# Reading an antibody interface on a DUF1905 protein

The target is a DUF1905 domain-containing protein from an Acidimicrobiia bacterium, possibly just one domain of it. The site spans several strands, their neighbouring loops and one face of a helix. All structures and binding effects here are computed, not measured, and may be mistaken.

Target sequence: MTDRDGGAGYSFSGRLFQTETEAAWVFVGLPAEAADEIAEATTPGRGFGSIRVTARIGSTEWQTSLFPSREFGTYLLPIKRAVRERERIDTGESADVWICLIEQ

Starting antibody Fv: VH: QVQLVQSGAEVKETGESLNISCKVSGNEFDDAQFSWVRQMPGNGLEWMGRIHAGLDFENYRPSFQGHVTISADKSTSTAYLQWRSLKASDTAMYYCARRPFPSKGVFSNGEMSVIWGQGTMVTVSS VL: EIVMTQSPLTLPVTPGAPASISCRSSQSLLYVNGDNAVDWYLQKPGQSPQLLIYLGSNRDSGVPDRFSGSGSGTDFTLKISRVEAEDVGVYYCMQDFLRVDFGQGTRLEIK

Computed backbone of the complex, before any changes:
């Protein structure tokens, strides 16, 4: 993982994808190490809830939530259209993503 | 409709490498998840790891990390489980299992349409 | 790692009698949408595992309605209202977020 944020964030690369029924939604999935670190850093025993994060791609930061997806077996990070437009990325491309937990 | 056909039984010696396969019928391989599950003789099921073809990464149970490699070849619709160096304790039945790409949204725990292969028996003599 | 603990590990049952299998997870399996992400599998002798119940209480296609699942959070139960000879095998509870964790298995036997 990354060490550029003063110790609290996680970096990874992921491919942007959509699903049929949420055609307006674009996601990237957390790889196993990042997902494990997120899960360890959140309150145990709460089950699988959404987790509030600050996310960054390129020069664009935004706040959103990670959503647990059993079908994908990991947390999914939604990538807002405004972010995709600003950073000129789209479905099928890979992006370098940084995330950092915020107060839940 | 979708079937997983695993490669045949293997008899090997400790220290040998091995690659076993799980081939998907039809065109249902893309974007699916494939898990490998070990069942040692007389024992329960043990998940070893998976490959997320749609997300293009793998994850492993820590006890198997570094001992096995899980991979996939989309052009042949085949998932693989590989050992660089077999141990006697690798003697077991190995199943592959497929979970399809979610066609329904990501905000629900949707239907699980899991298909299992027939198993591959691996016997490792010391 | 989420530890899934089943009880009993061996369950002898008179034909036609009900059966109940308990599964306890080391942490909550409750998802944000209210679903409990526990599945139940049956492995009949000499066969691959087959899905019975998904998301705590939903029967997979073709599973008889004598099978039911219940529970929430960390405690889950599989019930068979009237056991038949074809129900013999090993039952596993399972969770599959991040990693996949199976219970130890419960061997259902006809006595």
């Amino acid at each position: 993982m990354t060490d550029r944020d003063g110790g609290a964030g996680y970096s990874f690369s992921g491919r942007l994808f959509q699903t049929e029924t949420e055609a307006a939604w674009v996601f990237v999935g957390l790889p196993a190490e990042a997902a494990d670190e997120i899960a360890e850093a959140t309150t145990p025993g709460r089950g699988f809830g959404s987790i509030r994060v600050t996310a960054r791609i390129g020069s664009t930061e935004w706040q959103t939530s990670l959503f647990p997806s059993r079908e994908f077996g990991t947390y999914l990070l939604p990538i807002k259209r405004a972010v995709r437009e600003r950073e000129r990325i789209d479905t099928g491309e890979s992006a370098d993503v940084w995330i950092c937990l915020i107060e839940q | 409709q979708v079937q997983l056909v695993q490669s045949g039984a293997e008899v090997k010696e400790t220290g040998e490498s091995l690659n076993i396969s799980c081939k998907v019928s039809g065109n249902e391989f893309d974007d699916a998840q494939f898990s490998w599950v070990r069942q040692m003789p007389g024992n329960g099921l043990e998940w070893m790891g998976r490959i997320h073809a749609g997300l293009d990464f793998e994850n492993y149970r820590p006890s198997f990390q570094g001992h096995v490699t899980i991979s996939a070849d989309k052009s042949t619709s085949t998932a693989y489980l590989q050992w660089r160096s077999l141990k006697a304790s690798d003697t077991a039945m190995y199943y592959c299992a497929r979970r399809p790409f979610p066609s329904k949204g990501v905000f629900s725990n949707g239907e699980m349409s899991v298909i299992w292969g027939q198993g591959t028996m691996v016997t490792v003599s010391s | 790692e989420i530890v899934m603990t089943q009880s009993p590990l061996t369950l002898p049952v008179t034909p036609g009698a009900p059966a109940s299998i308990s599964c306890r997870s080391s942490q909550s399996l409750l998802y944000v949408n209210g679903d409990n992400a526990v599945d139940w599998y049956l492995q009949k002798p000499g066969q691959s595992p087959q899905l019975l119940i998904y998301l705590g209480s939903n029967r997979d296609s073709g599973v008889p309605d004598r099978f039911s699942g219940s529970g929430s959070g960390t405690d889950f139960t599989l019930k068979i209202s009237r056991v038949e000879a074809e129900d013999v095998g090993v039952y596993y509870c399972m969770q599959d977020f991040l990693r996949v964790d199976f219970g130890q298995g419960t061997r259902l036997e006809i006595k």

H: and L: mark the binder's heavy and light chains, and residues without a prefix belong to the target. Numbering runs sequentially along each chain. Each round makes its swaps on the parent, the best design so far.

## Round 1

Q: If H:glutamate 58 to threonine and L:leucine 55 to methionine were the only differences from the starting design, would predicted binding remain the same?

A: No, it would increase. In CDR-H2, old and new residues alike only graze Ala32. In CDR-L2, methionine rests against Arg70 as leucine did, and its flexibility may suit that long side chain. Elsewhere, L:Tyr31 gains a hydrogen bond to the Pro68 backbone. Neither swap can be credited alone, and both carry forward.

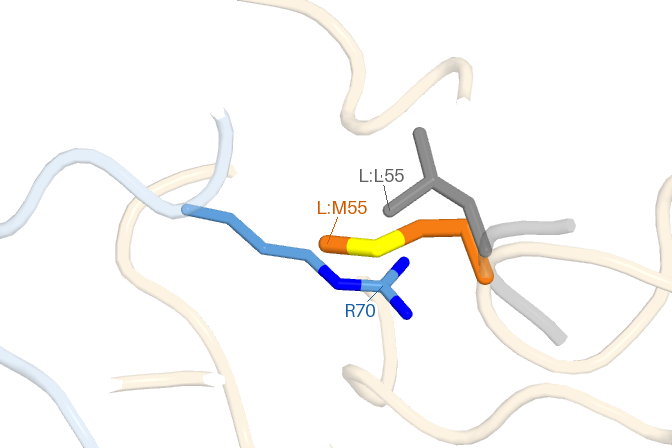
L:leucine 55 to methionine beside Arg70, with the old side chain gray, the new one orange and the target blue. Throughout, dashed lines are the polar contacts of just the one model drawn; the text follows the consensus of the predictions, so the two can differ.

## Round 2

Q: In the model, do H:serine 103 to proline and L:arginine 99 to lysine tighten or loosen the complex?

A: They tighten it. Serine in CDR-H3 only brushed Glu20, whereas proline lies against Phe17, Glu71 and Phe72. Its ring may also steady the loop, since H:Lys104 and H:Gly105 gain hydrogen bonds through their backbones. Lysine in CDR-L3 preserves the salt bridge to Asp36. This variant becomes the parent.

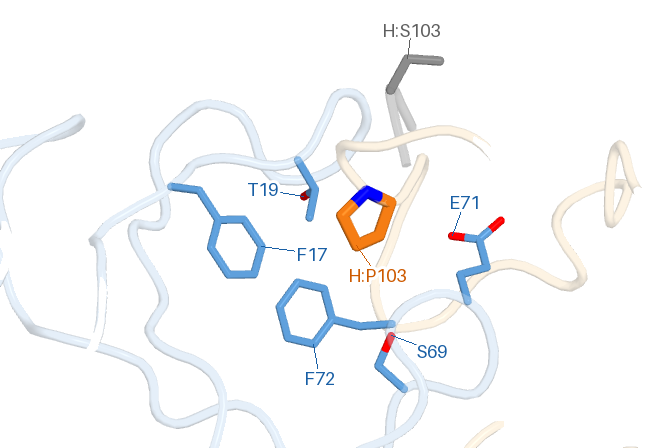
An overlay of H:serine 103 to proline among Phe17, Thr19, Glu71 and Phe72.

## Round 3

Q: Is predicted binding diminished by H:phenylalanine 101 to tyrosine and L:methionine 55 to leucine?

A: Yes, it is diminished. H:Phe101 in CDR-H3 touched both Phe17 and Phe72. Tyrosine keeps only Phe72, and H:Pro103 also loses Phe17, so a hydroxyl may fit this aromatic patch poorly. The restored leucine still meets Arg70, but could share the blame. The parent stays.

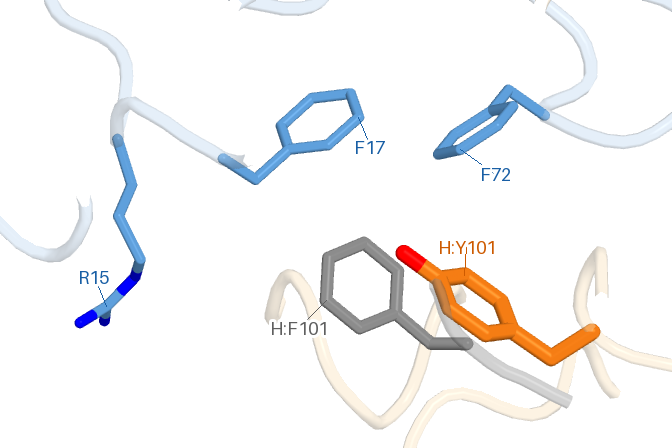
H:phenylalanine 101 to tyrosine near Arg15, Phe17 and Phe72.

## Round 4

Q: After H:leucine 55 to tyrosine and L:phenylalanine 97 to glycine, is the design predicted to bind worse than the parent?

A: Yes, far worse. L:Phe97 in CDR-L3 nestled among Phe48, Pro68 to Arg70, and Gly73 to Tyr75. Glycine has no side chain to fill that space, which probably explains the loss. The CDR-H2 tyrosine keeps leucine's contact with Phe72, trades Arg15 for Phe17 and hydrogen-bonds to the Gln18 backbone. Neither swap is kept.

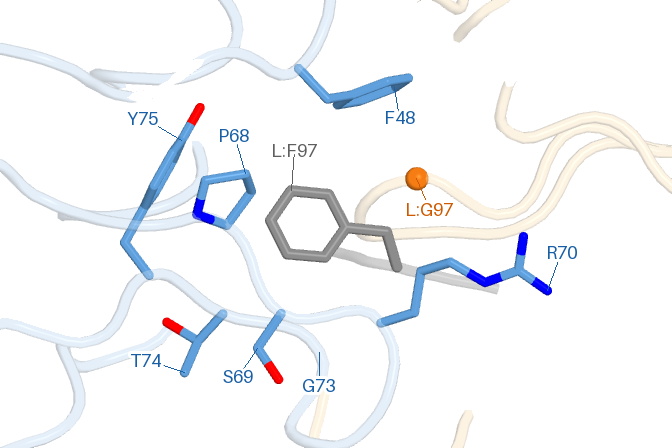
L:phenylalanine 97 to glycine, with Phe48, Pro68, Arg70 and Tyr75.

## Round 5

Q: With H:leucine 55 to tyrosine and L:valine 32 to tyrosine, would predicted binding remain the same?

A: Yes, about the same. H:Tyr55 retains Arg15 and Phe72 and adds a hydrogen bond to the Arg15 backbone. In CDR-L1, L:Tyr32 keeps valine's contacts with Phe48 and Pro68 and reaches Gly49 and Phe67. However, L:Tyr31 loses hydrogen bonds to Pro68 and Ser69, so gains and losses may cancel. The parent is unchanged.

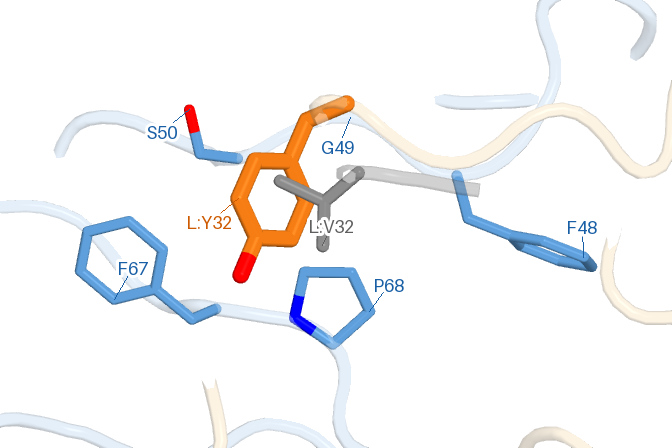
L:valine 32 to tyrosine beside Phe48, Gly49, Phe67 and Pro68.

## Round 6

Q: Do H:glutamine 33 to threonine, H:leucine 55 to tyrosine and H:methionine 112 to glutamate tighten or loosen the modelled complex?

A: They tighten it. Tyrosine adds Phe17 to leucine's contacts with Arg15 and Phe72, and again bonds to the Arg15 backbone. A ring with a polar tip plausibly suits this mixed surface. Threonine in CDR-H1 gives up a hydrogen bond to the Glu71 backbone, and glutamate in CDR-H3 loses methionine's faint touch on Arg70. Because the tyrosine also appeared in a neutral round, it cannot take sole credit. All three carry forward.

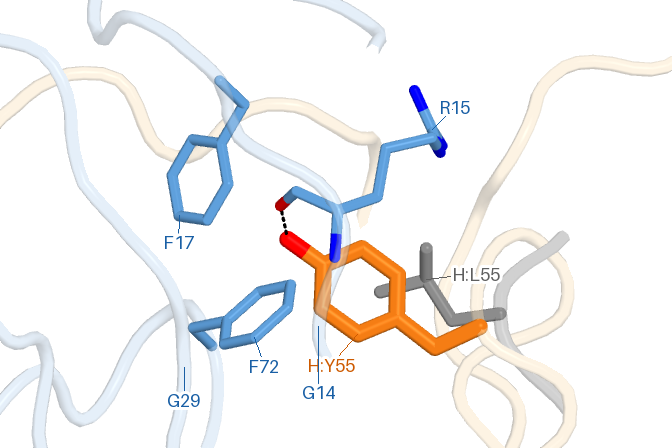
H:leucine 55 to tyrosine against Arg15, Phe17 and Phe72.

## Round 7

Q: Do H:aspartate 31 to tyrosine, H:glycine 105 to histidine and L:lysine 99 to threonine diminish predicted binding?

A: Yes, greatly, and the binder shifts position. Two salt bridges vanish, from H:Asp31 in CDR-H1 to Arg15 and from L:Lys99 to Asp36, as neutral replacements cannot supply the charges. Histidine also loses glycine's backbone hydrogen bond to Glu71, perhaps by reshaping CDR-H3. The parent stands.

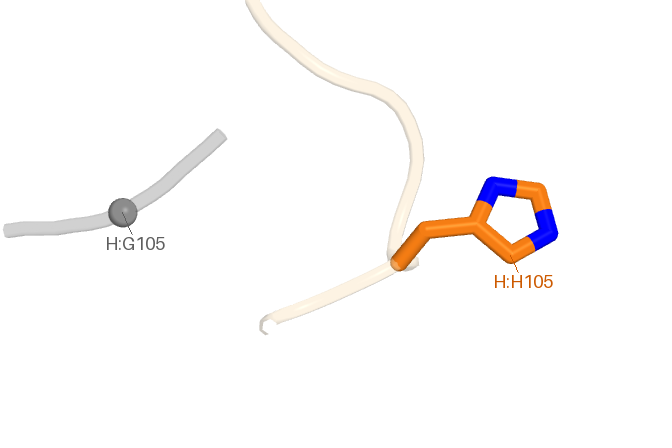
An overlay of H:glycine 105 to histidine, with no target residue near enough to draw.

## Round 8

Q: Is the design a worse predicted binder after H:aspartate 31 to isoleucine, H:proline 102 to arginine and H:serine 108 to tyrosine?

A: Yes, it is worse. Isoleucine forfeits the salt bridge to Arg15. In CDR-H3, arginine trades proline's light touch on Phe17 and Gln18 for one on Glu71, while tyrosine loses serine's marginal contact with Glu71. The missing charge pair is a plausible cause, though removing proline could also loosen the loop. The swaps are dropped.

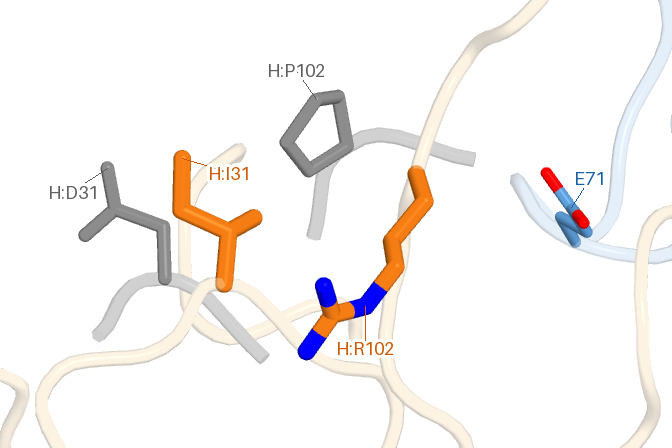
An overlay of H:proline 102 to arginine and H:aspartate 31 to isoleucine, with Glu71.

## Round 9

Q: If the parent took H:glycine 54 to valine, H:serine 108 to isoleucine and L:serine 28 to threonine, would predicted binding remain the same?

A: No, it would fall sharply, leaving no reliable pose. The original residues only skim the target: H:Gly54 at Arg15, H:Ser108 at Glu71, and L:Ser28 along Gly45 to Phe48. These contacts do not explain the result, although branched side chains might strain the loops. The parent remains.

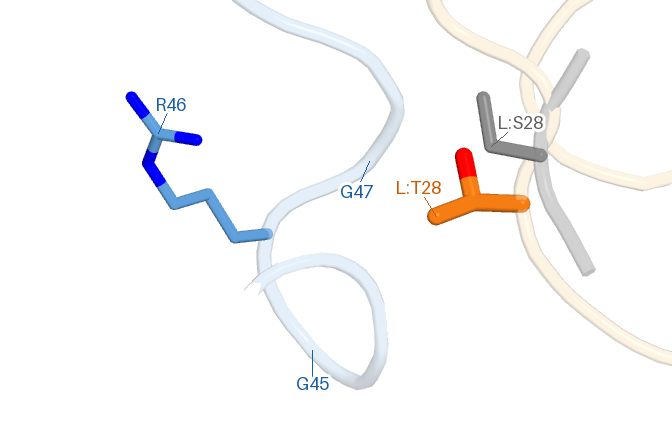
L:serine 28 to threonine near Gly45, Arg46 and Gly47.

## Round 10

Q: In the model, do H:tyrosine 55 to arginine, H:phenylalanine 101 to glutamine and L:aspartate 39 to tyrosine tighten or loosen the complex?

A: They loosen it greatly, and the binder's placement becomes uncertain. The heavy-chain swaps remove two rings from Phe17 and Phe72 and would bring a positive charge near Arg15. The CDR-L1 swap removes a salt-bridge partner of Arg70. Any of these could be costly, and none is kept.

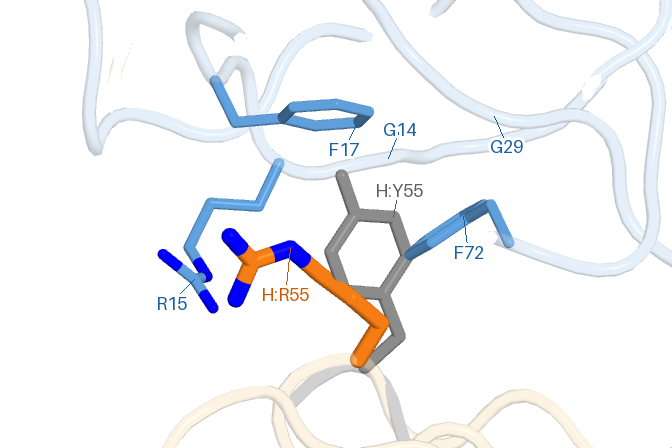
An overlay of H:tyrosine 55 to arginine near Arg15, Phe17 and Phe72.

## Round 11

Q: Is predicted binding diminished in the variant with L:leucine 29 to serine and L:tyrosine 31 to arginine?

A: Yes, severely, with no dependable pose. Both original CDR-L1 residues cover Phe48. L:Tyr31 also lies against Pro68 and Arg70 and hydrogen-bonds to the backbone from Pro68 to Arg70. Serine offers little nonpolar surface, and the new arginine may repel Arg70. The parent is retained.

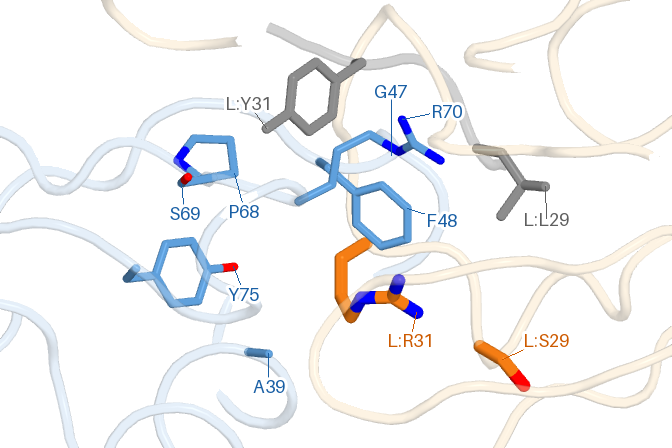
An overlay of L:tyrosine 31 to arginine and L:leucine 29 to serine around Phe48, Pro68 and Arg70.

## Round 12

Q: After H:glycine 110 to alanine and L:aspartate 39 to tyrosine, is binding expected to be worse than the parent's?

A: Yes, much worse, and the model finds no convincing pose. As in round 10, a bulky neutral ring replaces an acid paired with Arg70, which suggests that this pairing matters. H:Gly110 only grazed Glu71, but CDR-H3 may need its flexibility. Both swaps are discarded.

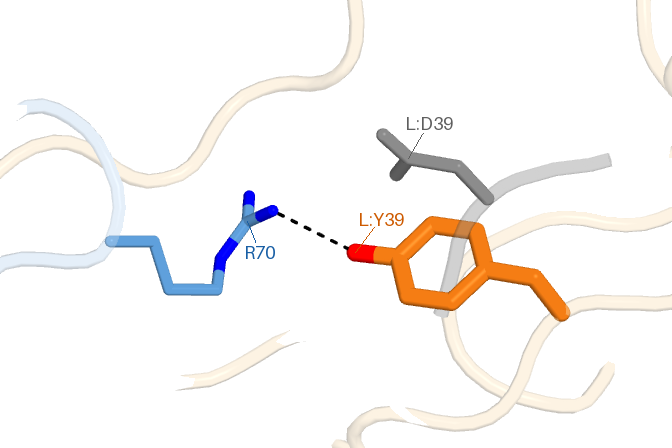
L:aspartate 39 to tyrosine beside Arg70.

## Round 13

Q: Would predicted binding remain the same with H:arginine 99 to aspartate and H:lysine 104 to arginine?

A: No, it would drop steeply, with no trustworthy pose. H:Arg99 in CDR-H3 sits near the like-charged Arg70, so an acid might seem attractive. Yet it also rests against Glu71, which aspartate could repel. H:Lys104 bonds to Glu20, Thr21 and Glu71 through its backbone, which arginine could in principle do too. The cause is unresolved, and the parent stays.

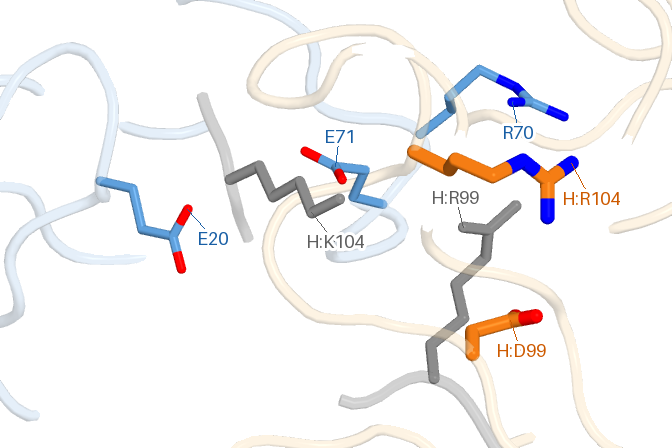
An overlay of H:lysine 104 to arginine and H:arginine 99 to aspartate, with Glu20, Arg70 and Glu71.

## Round 14

Q: Do H:asparagine 59 to isoleucine, L:tyrosine 31 to asparagine and L:alanine 37 to glutamate tighten or loosen the computed complex?

A: They loosen it drastically, leaving the pose in doubt. H:Asn59 in CDR-H2 touched Ala32, while L:Tyr31 and L:Ala37 both met Phe48. Asparagine is probably too short to replace tyrosine's contacts, and glutamate would put a charge beside a nonpolar ring. Nothing carries forward.

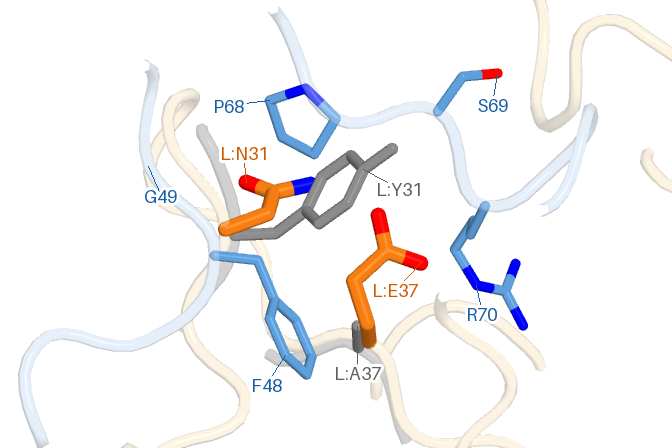
An overlay of L:tyrosine 31 to asparagine and L:alanine 37 to glutamate near Phe48, Pro68 and Arg70.

## Round 15

Q: Is modelled binding diminished by H:aspartate 31 to serine and L:phenylalanine 97 to tyrosine?

A: Yes, heavily, and the pose moves. Serine loses the Arg15 salt bridge. Tyrosine keeps Phe48 and Arg70 but loses Pro68, Ser69 and Gly73 to Tyr75. Round 8 broke the same bridge with a smaller penalty, hinting that the pocket around L:Phe97 accommodates a hydroxyl poorly. The parent holds.

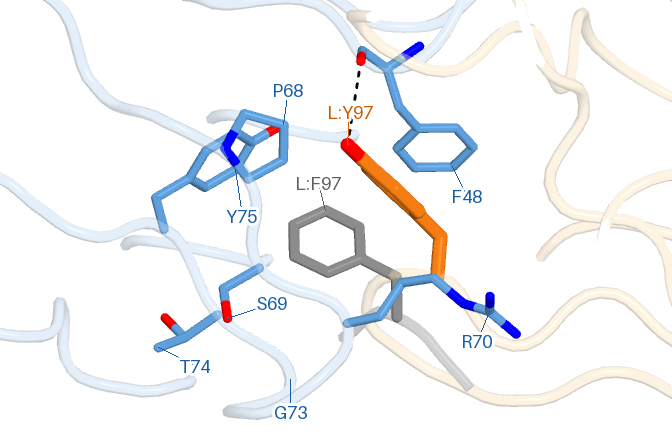
L:phenylalanine 97 to tyrosine among Phe48, Pro68, Arg70 and Tyr75.

## Round 16

Q: Is the design predicted to bind worse after L:tyrosine 31 to arginine and L:glutamine 95 to phenylalanine?

A: Yes, far worse, with a displaced pose. Arginine abandons tyrosine's contacts with Phe48 and Pro68 to Arg70 and merely brushes Ala39 and Glu40. Phenylalanine in CDR-L3 loses glutamine's slight touch on Phe48. Every replacement of L:Tyr31 has accompanied a large predicted loss, though always alongside other swaps. The parent is kept.

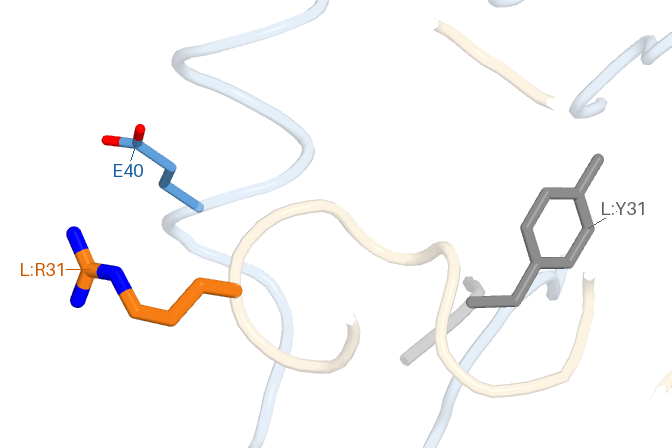
An overlay of L:tyrosine 31 to arginine, with Glu40.

## The resulting design

The best design comes from round 6 and combines its swaps with those of rounds 1 and 2. It is predicted to bind far better than the start, with a confidently modelled interface.

Final sequence: VH: QVQLVQSGAEVKETGESLNISCKVSGNEFDDATFSWVRQMPGNGLEWMGRIHAGYDFTNYRPSFQGHVTISADKSTSTAYLQWRSLKASDTAMYYCARRPFPPKGVFSNGEESVIWGQGTMVTVSS VL: EIVMTQSPLTLPVTPGAPASISCRSSQSLLYVNGDNAVDWYLQKPGQSPQLLIYMGSNRDSGVPDRFSGSGSGTDFTLKISRVEAEDVGVYYCMQDFLKVDFGQGTRLEIK

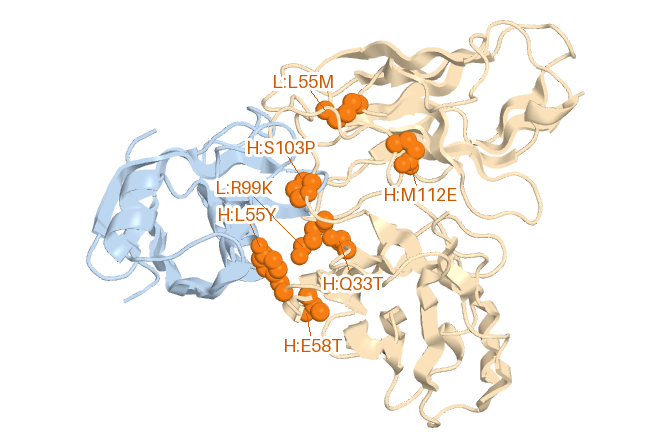
The whole final complex, with the target pale blue, the binder pale orange and the changed side chains as orange spheres.

## What this target wants

The predictions favor nonpolar cover for two patches. Phe17 and Phe72 take the rings of H:Tyr55, H:Phe101 and H:Pro103. Phe48 and its surroundings take L:Leu29, L:Tyr31, a small L:Ala37 and L:Phe97, which reaches across to Tyr75.

They also favor matched charges: L:Asp39 and L:Asp96 at Arg70, H:Asp31 at Arg15, and a basic residue at L:99 facing Asp36. Backbone hydrogen bonds from CDR-L1 to Phe48, and from CDR-H3 to Glu20 through Glu22 and to Glu71, complete the interface.

Since swaps always came in groups, the cautions are inferences. The predictions argue against breaking those salt bridges, replacing L:Tyr31, shrinking L:Phe97, adding a hydroxyl to L:Phe97 or H:Phe101, and enlarging the loop glycines H:Gly54, H:Gly105 and H:Gly110.